Substitutions in an antibody Fv against a Chromatiaceae tetratricopeptide repeat protein

Target sequence (residues written without a prefix): MPPAVAALAKRAEQQRQSGDAGGAAATLERALRIQPQEAYLWNRLARVRLEQGMSESASKLATRSNTLTGDQPALKRNNWEIIATARRQAGDLQGALEAERKAGGG

Starting Fv (heavy chain H: and light chain L:, each numbered sequentially): VH: QVQLVESGGGVVQPGRSLRLSCAASGFTLSDLLMHWVRQAPGKGLEWVAIIKGPENEKYYADSVKGRFTISRDNSKNTLHLQMNSLRAEDTAIYYCARLRVPLPSDSGEYGRDVWGQGTTVTVSS VL: QSVLTQPPSVSEAPRQRVTISCSGSSSYVRALPINWYQQFPGKAPKLLIYYNKKRPSGVSDRFSGSKSGTSASLAISGLQSEDEAYYYCAALLGGGKPGVFGGGTKLTVL

Modelled complex:
């Protein structure tokens, strides 16, 4: 990950943790314009959407991240946790249990 | 320092209206999932309304739907609850909250749930 | 019916261990992560346990959570008089709602 993109990702995570979801999303979208193939950025945007309560968007972005993860089992696990949580928010409890199983039965 | 402070509570007659406000500091509440939760005297906690995302989608408990409206003013960093056609059963402490949605791999940062101290609404004749 | 059921009250002597149960009536509750909140009179709830068993930063390890089947438990060890409060379990977001709270349990330290 280029240093400039890494700096944007770090800033977005700080914004997310402080509760600035709009700022975090904007920062991640900037980073994604530079490096759209970076699975971690899609994962972080999905995490922001989850905190915004945007379940469908969170699930789609985490799924997109999973198409890009390659050999990154910890990132895949986190993406499935996001998908599971998004499915609960949408009332799809069976789909949430399936996603948890794919996250490693957590 | 992250904080929520509610205001606008009071004593009103049934059928009247009140507008509650919640000022956020230490974070920006725009686009977030934000909550109103109430607690009637001697009773448990009940969620009332949520607002979420940049398009301000809104959801309400059945007991308040059609009477209450959640909103936010991003320029003032405030959350609001407009309460119309108030009933005796609406008597409660009303809390503004930012309740996080945890993941199994989250660390102790989930302790960043933020609750206000509450504002009391009493509906009586 | 999706109610989280808690005993209305529990009591125990100082320095002892108490357990507060939270049970669901369906597989719906089984699928939802359980949080625990402590509430003193006139105060806002404070998060003690999230996602069944995890503690937020700053919460004493005297508080522990567990979940098995349709039942969750909060355990408080080394009871102190300042632990007297109401304790609520909550199921995180399901069906497009922010959450469902249990009825609460009053803890008395004898």
């Amino acid at each position: 990950m280029p240093p400039a993109v890494a700096a944007l990702a770090k800033r977005a995570e700080q914004q997310r943790q402080s509760g600035d979801a709009g700022g975090a999303a904007a920062t991640l979208e900037r980073a994604l314009r530079i490096q759209p193939q970076e699975a971690y950025l899609w994962n972080r945007l999905a995490r922001v959407r989850l905190e915004q309560g945007m379940s469908e968007s969170a699930s789609k972005l985490a799924t997109r991240s999973n198409t890009l993860t390659g050999d990154q089992p910890a990132l895949k696990r986190n993406n499935w946790e996001i998908i599971a949580t998004a499915r609960r928010q949408a009332g799809d409890l069976q789909g949430a249990l399936e996603a948890e199983r794919k996250a490693g039965g957590g | 320092q992250v904080q929520l402070v509610e205001s606008g509570g009071g004593v009103v007659q049934p059928g009247r209206s009140l507008r509650l406000s919640c000022a956020a500091s230490g974070f920006t509440l725009s686009d977030l999932l934000m909550h109103w939760v109430r607690q009637a005297p001697g009773k448990g906690l009940e969620w009332v309304a949520i607002i979420k995302g940049p398009e301000n989608e809104k959801y309400y408990a059945d007991s308040v739907k059609g009477r209450f409206t959640i909103s936010r003013d991003n320029s003032k960093n405030t959350l609001h609850l407009q309460m119309n056609s108030l009933r005796a059963e609406d008597t409660a402490i009303y809390y503004c909250a930012r309740l996080r949605v945890p993941l199994p791999s989250d660390s102790g940062e989930y302790g960043r749930d933020v609750w206000g101290q509450g504002t009391t609404v009493t509906v009586s004749s | 019916q999706s109610v989280l059921t808690q005993p209305p009250s529990v009591s125990e002597a100082p320095r002892q261990r108490v357990t507060i149960s939270c049970s669901g009536s369906s597989s719906y509750v089984r699928a939802l992560p359980i949080n625990w909140y402590q509430q003193f009179p006139g105060k806002a709830p404070k998060l003690l346990i999230y996602y069944n068993k995890k503690r937020p930063s700053g919460v004493s390890d005297r508080f522990s959570g567990s979940k098995s089947g349709t039942s969750a438990s909060l355990a408080i060890s080394g009871l102190q008089s300042e632990d007297e409060a109401y304790y609520y379990c909550a199921a995180l977001l399901g069906g497009g709602k922010p959450g469902v709270f249990g009825g609460g349990t009053k803890l008395t330290v004898l």

All structures and binding outcomes described here are computed predictions, not measurements.

1. L:L92->N replaces a CDR-L3 leucine that has no stable contact with the target. With this substitution, the binder is expected to bind more tightly, and the variant becomes the incumbent. The asparagine makes no stable contact either. Elsewhere, H:V101 and H:L103 gain packing against L50, and H:L33 against E51, so any benefit is probably indirect.

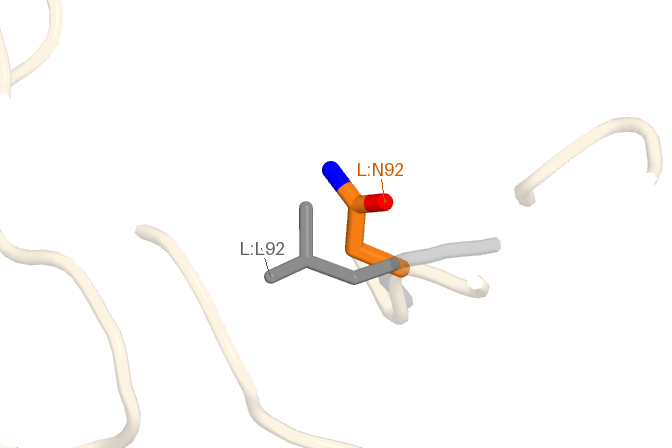
The site of L:L92->N, with the old side chain gray and the new one orange; target residues, blue in these close-ups, are too distant to appear here. Throughout, dashed lines are the polar contacts of just the one model drawn; the description keeps to bonds found in a majority of the models.

2. H:R98->T/H:P104->N alters two CDR-H3 residues: the arginine grazes S18 and G19, and the proline rests against E81. Predicted binding deteriorates sharply relative to the incumbent. The variant cannot be placed reliably on the target, so its contacts are unknown. Either residue may help hold the loop in shape.

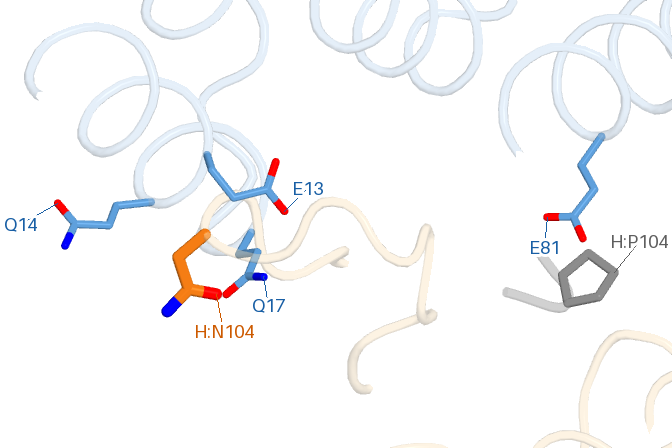
H:P104->N near E13, Q14, Q17 and E81, with the variant superposed on the earlier pose.

3. L:A31->G removes a CDR-L1 methyl group at a position lightly touching R88, L93 and L97. In that event, affinity will probably stay put, and the incumbent is retained. Glycine keeps only a faint contact with L97, suggesting that the methyl contributes little.

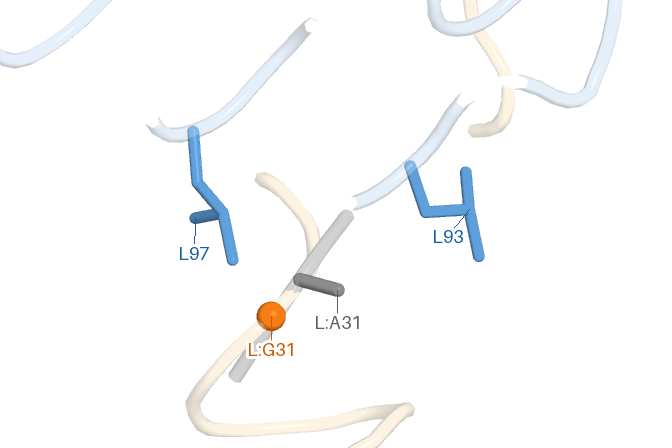
L:A31->G beside L93 and L97.

4. H:Y110->W replaces a CDR-H3 tyrosine that hydrogen-bonds to E13, R16 and Q17 and packs against the latter two. The likely result is no change in binding, so the substitution is not kept. Tryptophan only brushes R16, Q17, R47 and E51. The tyrosine's hydrogen bonds appear dispensable, perhaps because water serves those polar groups about as well.

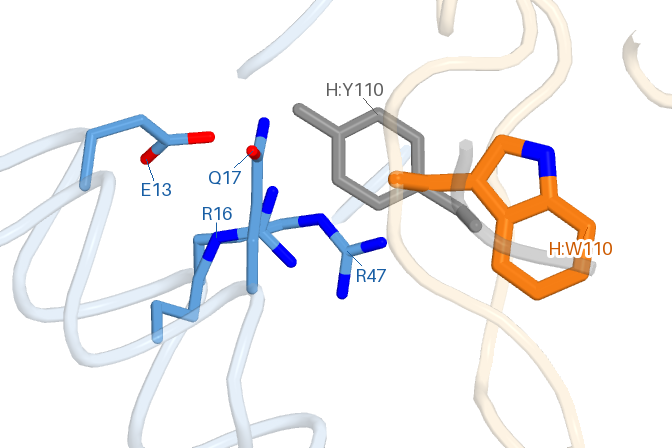
H:Y110->W with E13, R16, Q17 and R47.

5. L:L93->I exchanges a CDR-L3 leucine, in marginal contact with R88, Q89 and L93, for its isomer. The binder's predicted hold on the target loosens, and the incumbent stands. Isoleucine skims only R88, the neighbouring L:G94 loses its backbone hydrogen bond to Q89, and H:L103 no longer packs on L50. Branching next to the backbone may disturb the loop's fit.

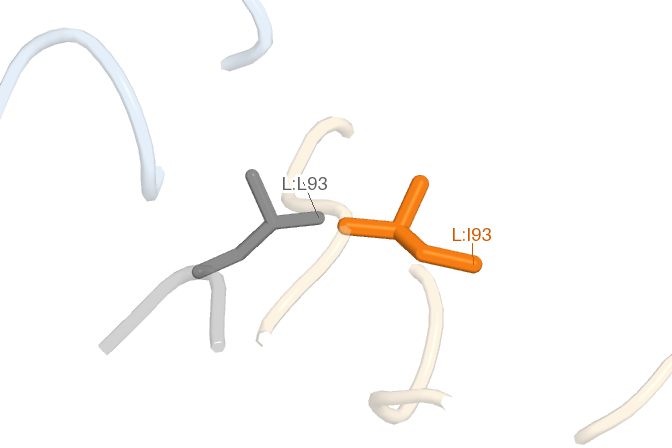
L:L93->I, with the old binder superposed on the new pose and no target residue near enough to draw.

6. L:V29->I/L:P33->V changes two CDR-L1 residues, a valine without lasting target contact and a proline lying against R88. With this pair, the binder is expected to bind about as tightly, and the incumbent is unchanged. L:I29 stays out of contact, while L:V33 takes over the packing on R88. New backbone hydrogen bonds from L:A31 to R88 and L:G95 to Q89 may be offset by lost heavy-chain contacts with R16, E51 and G53.

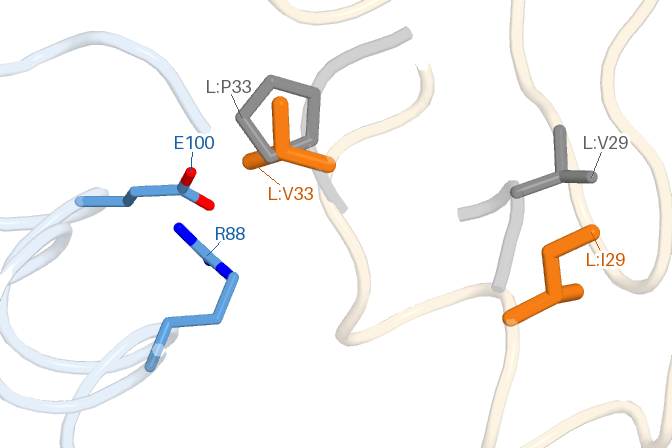
L:V29->I/L:P33->V with R88 and E100.

7. L:Y28->N replaces a CDR-L1 tyrosine that does not consistently reach the target. Predicted binding holds steady, and the tyrosine stays. Asparagine also makes no steady contact, which plausibly explains the tolerance, although some heavy-chain packing on L50 and Q17 is lost.

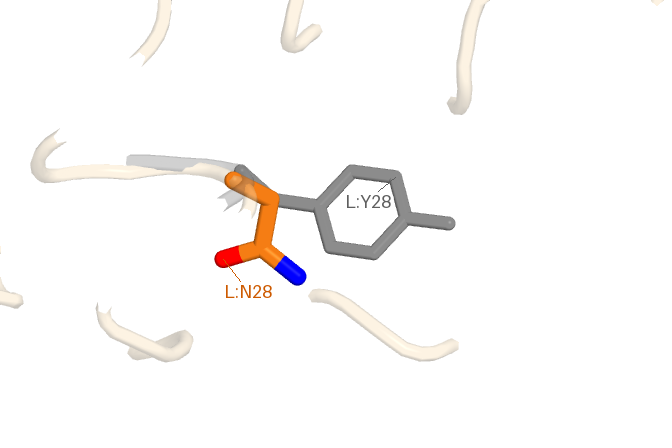
L:Y28->N, with no target residue close enough to show.

8. H:E109->N/L:K54->Y removes charges from CDR-H3 and CDR-L2, where neither residue has a persistent target contact in the incumbent. With both substitutions, affinity will probably increase, and both are carried forward. H:N109 forms a backbone hydrogen bond to Q17, whereas L:Y54 remains off the target. A shorter, neutral side chain may let the heavy-chain loop settle against Q17, but neither substitution is tested alone.

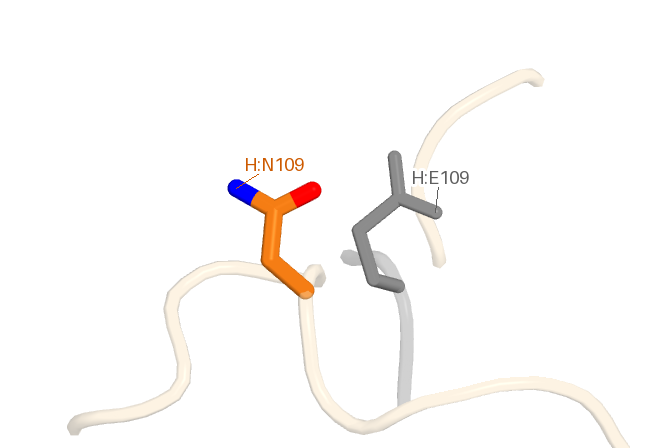
The site of H:E109->N, with no target residue within drawing range.

9. H:L33->Q/L:P33->V replaces a CDR-H1 leucine that now just reaches E51 and Q52, together with the proline against R88. In short, better binding is likely, and this variant becomes the incumbent. Glutamine lightly contacts E51, Q52 and G53, and valine again packs on R88. H:V101 gains packing on E51, H:G111 a backbone hydrogen bond to Q17, and L:Y28 packing on L93, while H:K52 loses its hydrogen bond to G53. An amide may suit the polar surroundings of E51 better than leucine does. However, the valine had a different partner and background in trial 6, so the credit cannot be divided.

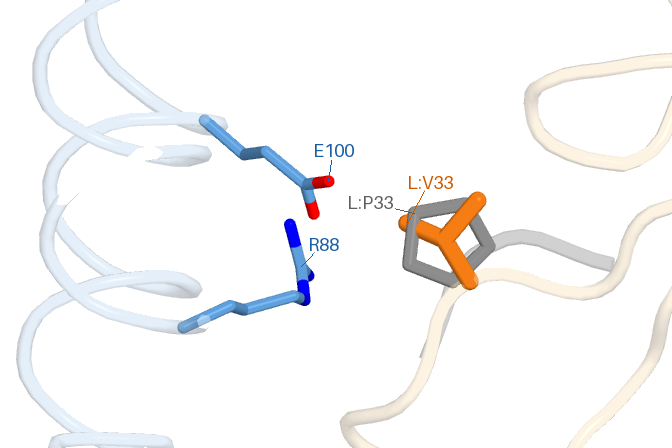
L:P33->V beside R88 and E100.

10. H:L103->T shortens a CDR-H3 leucine that packs against R47, L50 and E81. The modelled hold on the target loosens, and the leucine is retained. Threonine keeps only the E81 contact, and H:R98 and H:R100 lose hydrogen bonds to the backbone of S18 and R16, respectively. A new salt bridge from H:D106 to R44 does not appear to compensate. The site probably needs a nonpolar side chain long enough to span L50 and the aliphatic parts of R47 and E81.

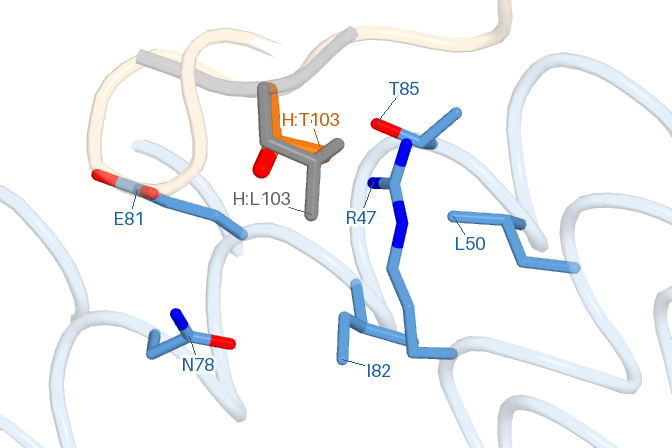
H:L103->T among R47, L50, N78, E81, I82 and T85.

11. H:D106->T/L:G94->A replaces a CDR-H3 aspartate salt-bridged to R47 and a CDR-L3 glycine that skirts R88, Q89 and G91. With these substitutions, the binder is expected to bind far less tightly, and neither is kept. Threonine has no stable target contact, alanine grazes only R88 and G91, and the hydrogen bonds to the R16 and S18 backbone are again lost. Losing the charge pair is a plausible cause, though a methyl group could also restrict the glycine-rich light-chain loop.

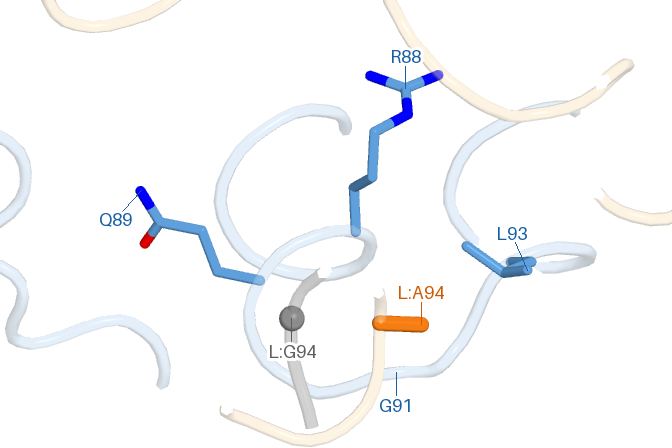
L:G94->A with R88, Q89, G91 and L93.

12. H:Q33->Y/H:L103->G enlarges the glutamine bordering E51, Q52 and G53 and removes the leucine side chain resting on R47, L50 and E81. Predicted binding deteriorates greatly, leaving the incumbent in place. Tyrosine only brushes E51 and Q89, and glycine R47 and T85. The lost leucine packing is a likely contributor, in keeping with trial 10, but the bulky tyrosine may add its own cost.

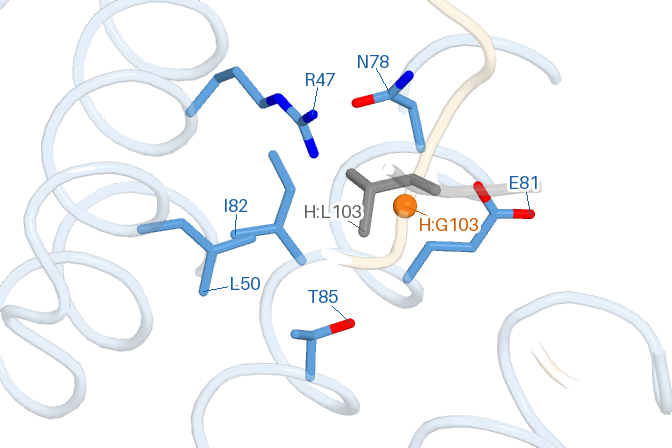
H:L103->G among R47, L50, N78, E81, I82 and T85.

13. H:S105->T/L:V33->N alters a CDR-H3 serine hydrogen-bonded to N78 and E81, along with the valine against R88. In this case, affinity will probably fall steeply, and the incumbent remains. Threonine preserves the hydrogen bonds and adds packing on R77 and E81, while asparagine makes only glancing contact with R88 and E100. L:L32 also loses its packing on L93. This suggests that R88 prefers a nonpolar neighbour, although strain from the threonine's extra methyl cannot be excluded.

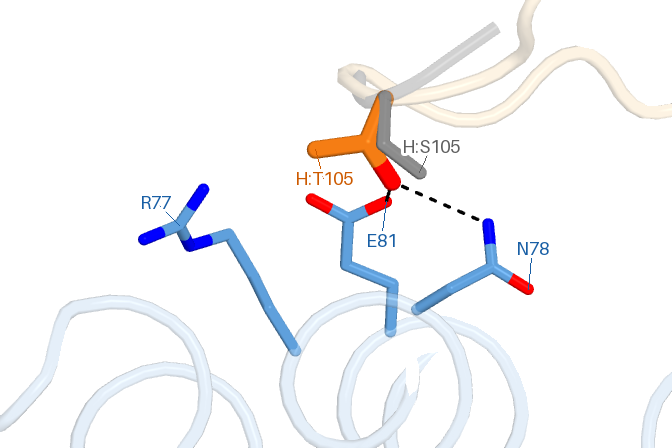
H:S105->T with R77, N78 and E81.

14. H:P54->M/H:Y110->L replaces a CDR-H2 proline packed against M54 and the tyrosine, which now lightly touches R16, Q17, R47 and E51. The likely result is worse binding, and the pair is set aside. Methionine still packs on M54, leucine grazes only R16, and H:G111 loses its backbone hydrogen bond to Q17. Either the proline's rigidity or an aromatic ring at H:110, which tryptophan preserved, may matter.

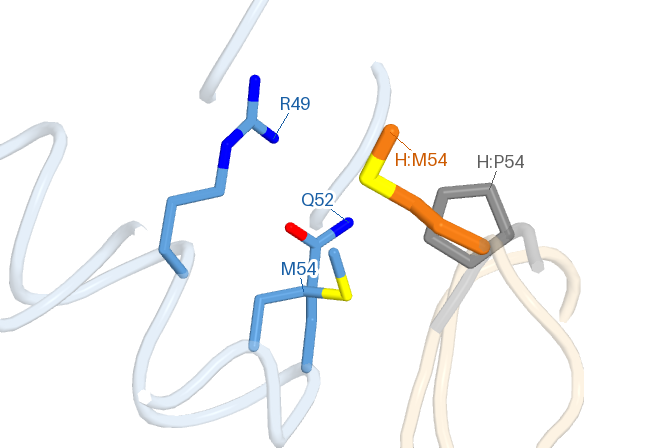
H:P54->M near R49, Q52 and M54.

The best design overall is that of trial 9, which carries H:L33->Q/H:E109->N/L:K54->Y/L:L92->N/L:P33->V. It has a confidently modelled interface and is predicted to bind far better than the starting Fv.

Final sequence: VH: QVQLVESGGGVVQPGRSLRLSCAASGFTLSDLQMHWVRQAPGKGLEWVAIIKGPENEKYYADSVKGRFTISRDNSKNTLHLQMNSLRAEDTAIYYCARLRVPLPSDSGNYGRDVWGQGTTVTVSS VL: QSVLTQPPSVSEAPRQRVTISCSGSSSYVRALVINWYQQFPGKAPKLLIYYNKYRPSGVSDRFSGSKSGTSASLAISGLQSEDEAYYYCAANLGGGKPGVFGGGTKLTVL

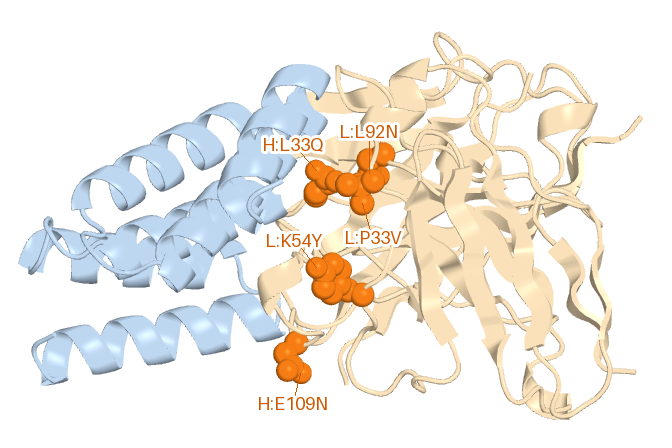
The whole final complex, with the target pale blue, the binder pale orange and the side chains that differ from the start as orange spheres.

The predictions favor a binder whose CDR-H3 lies across the target helices bearing R47, L50, E51, N78 and E81. The clearest preference is for a sizeable nonpolar side chain at H:103, where leucine packs beside H:V101. Around it, the model places an acid at H:106 against R47, an arginine at H:100 against E51, and a small hydroxyl at H:105 against N78 and E81, although none of these is tested in isolation. On the light chain, R88 accepts a compact nonpolar residue at L:33, either proline or valine, while L:Y51 hydrogen-bonds to R88 and E100.

The predicted gains accompany neutral amides at H:33, H:109 and L:92, positions with little or no side-chain contact, whereas L:28 and L:31 appear tolerant. The predictions argue against shrinking H:L103 or placing isoleucine at L:93. More tentatively, since the evidence comes from paired substitutions, they favor keeping H:R98, H:D106, an aromatic ring at H:110, a nonpolar residue at L:33, and the loop-shaping H:P54, H:P104 and L:G94.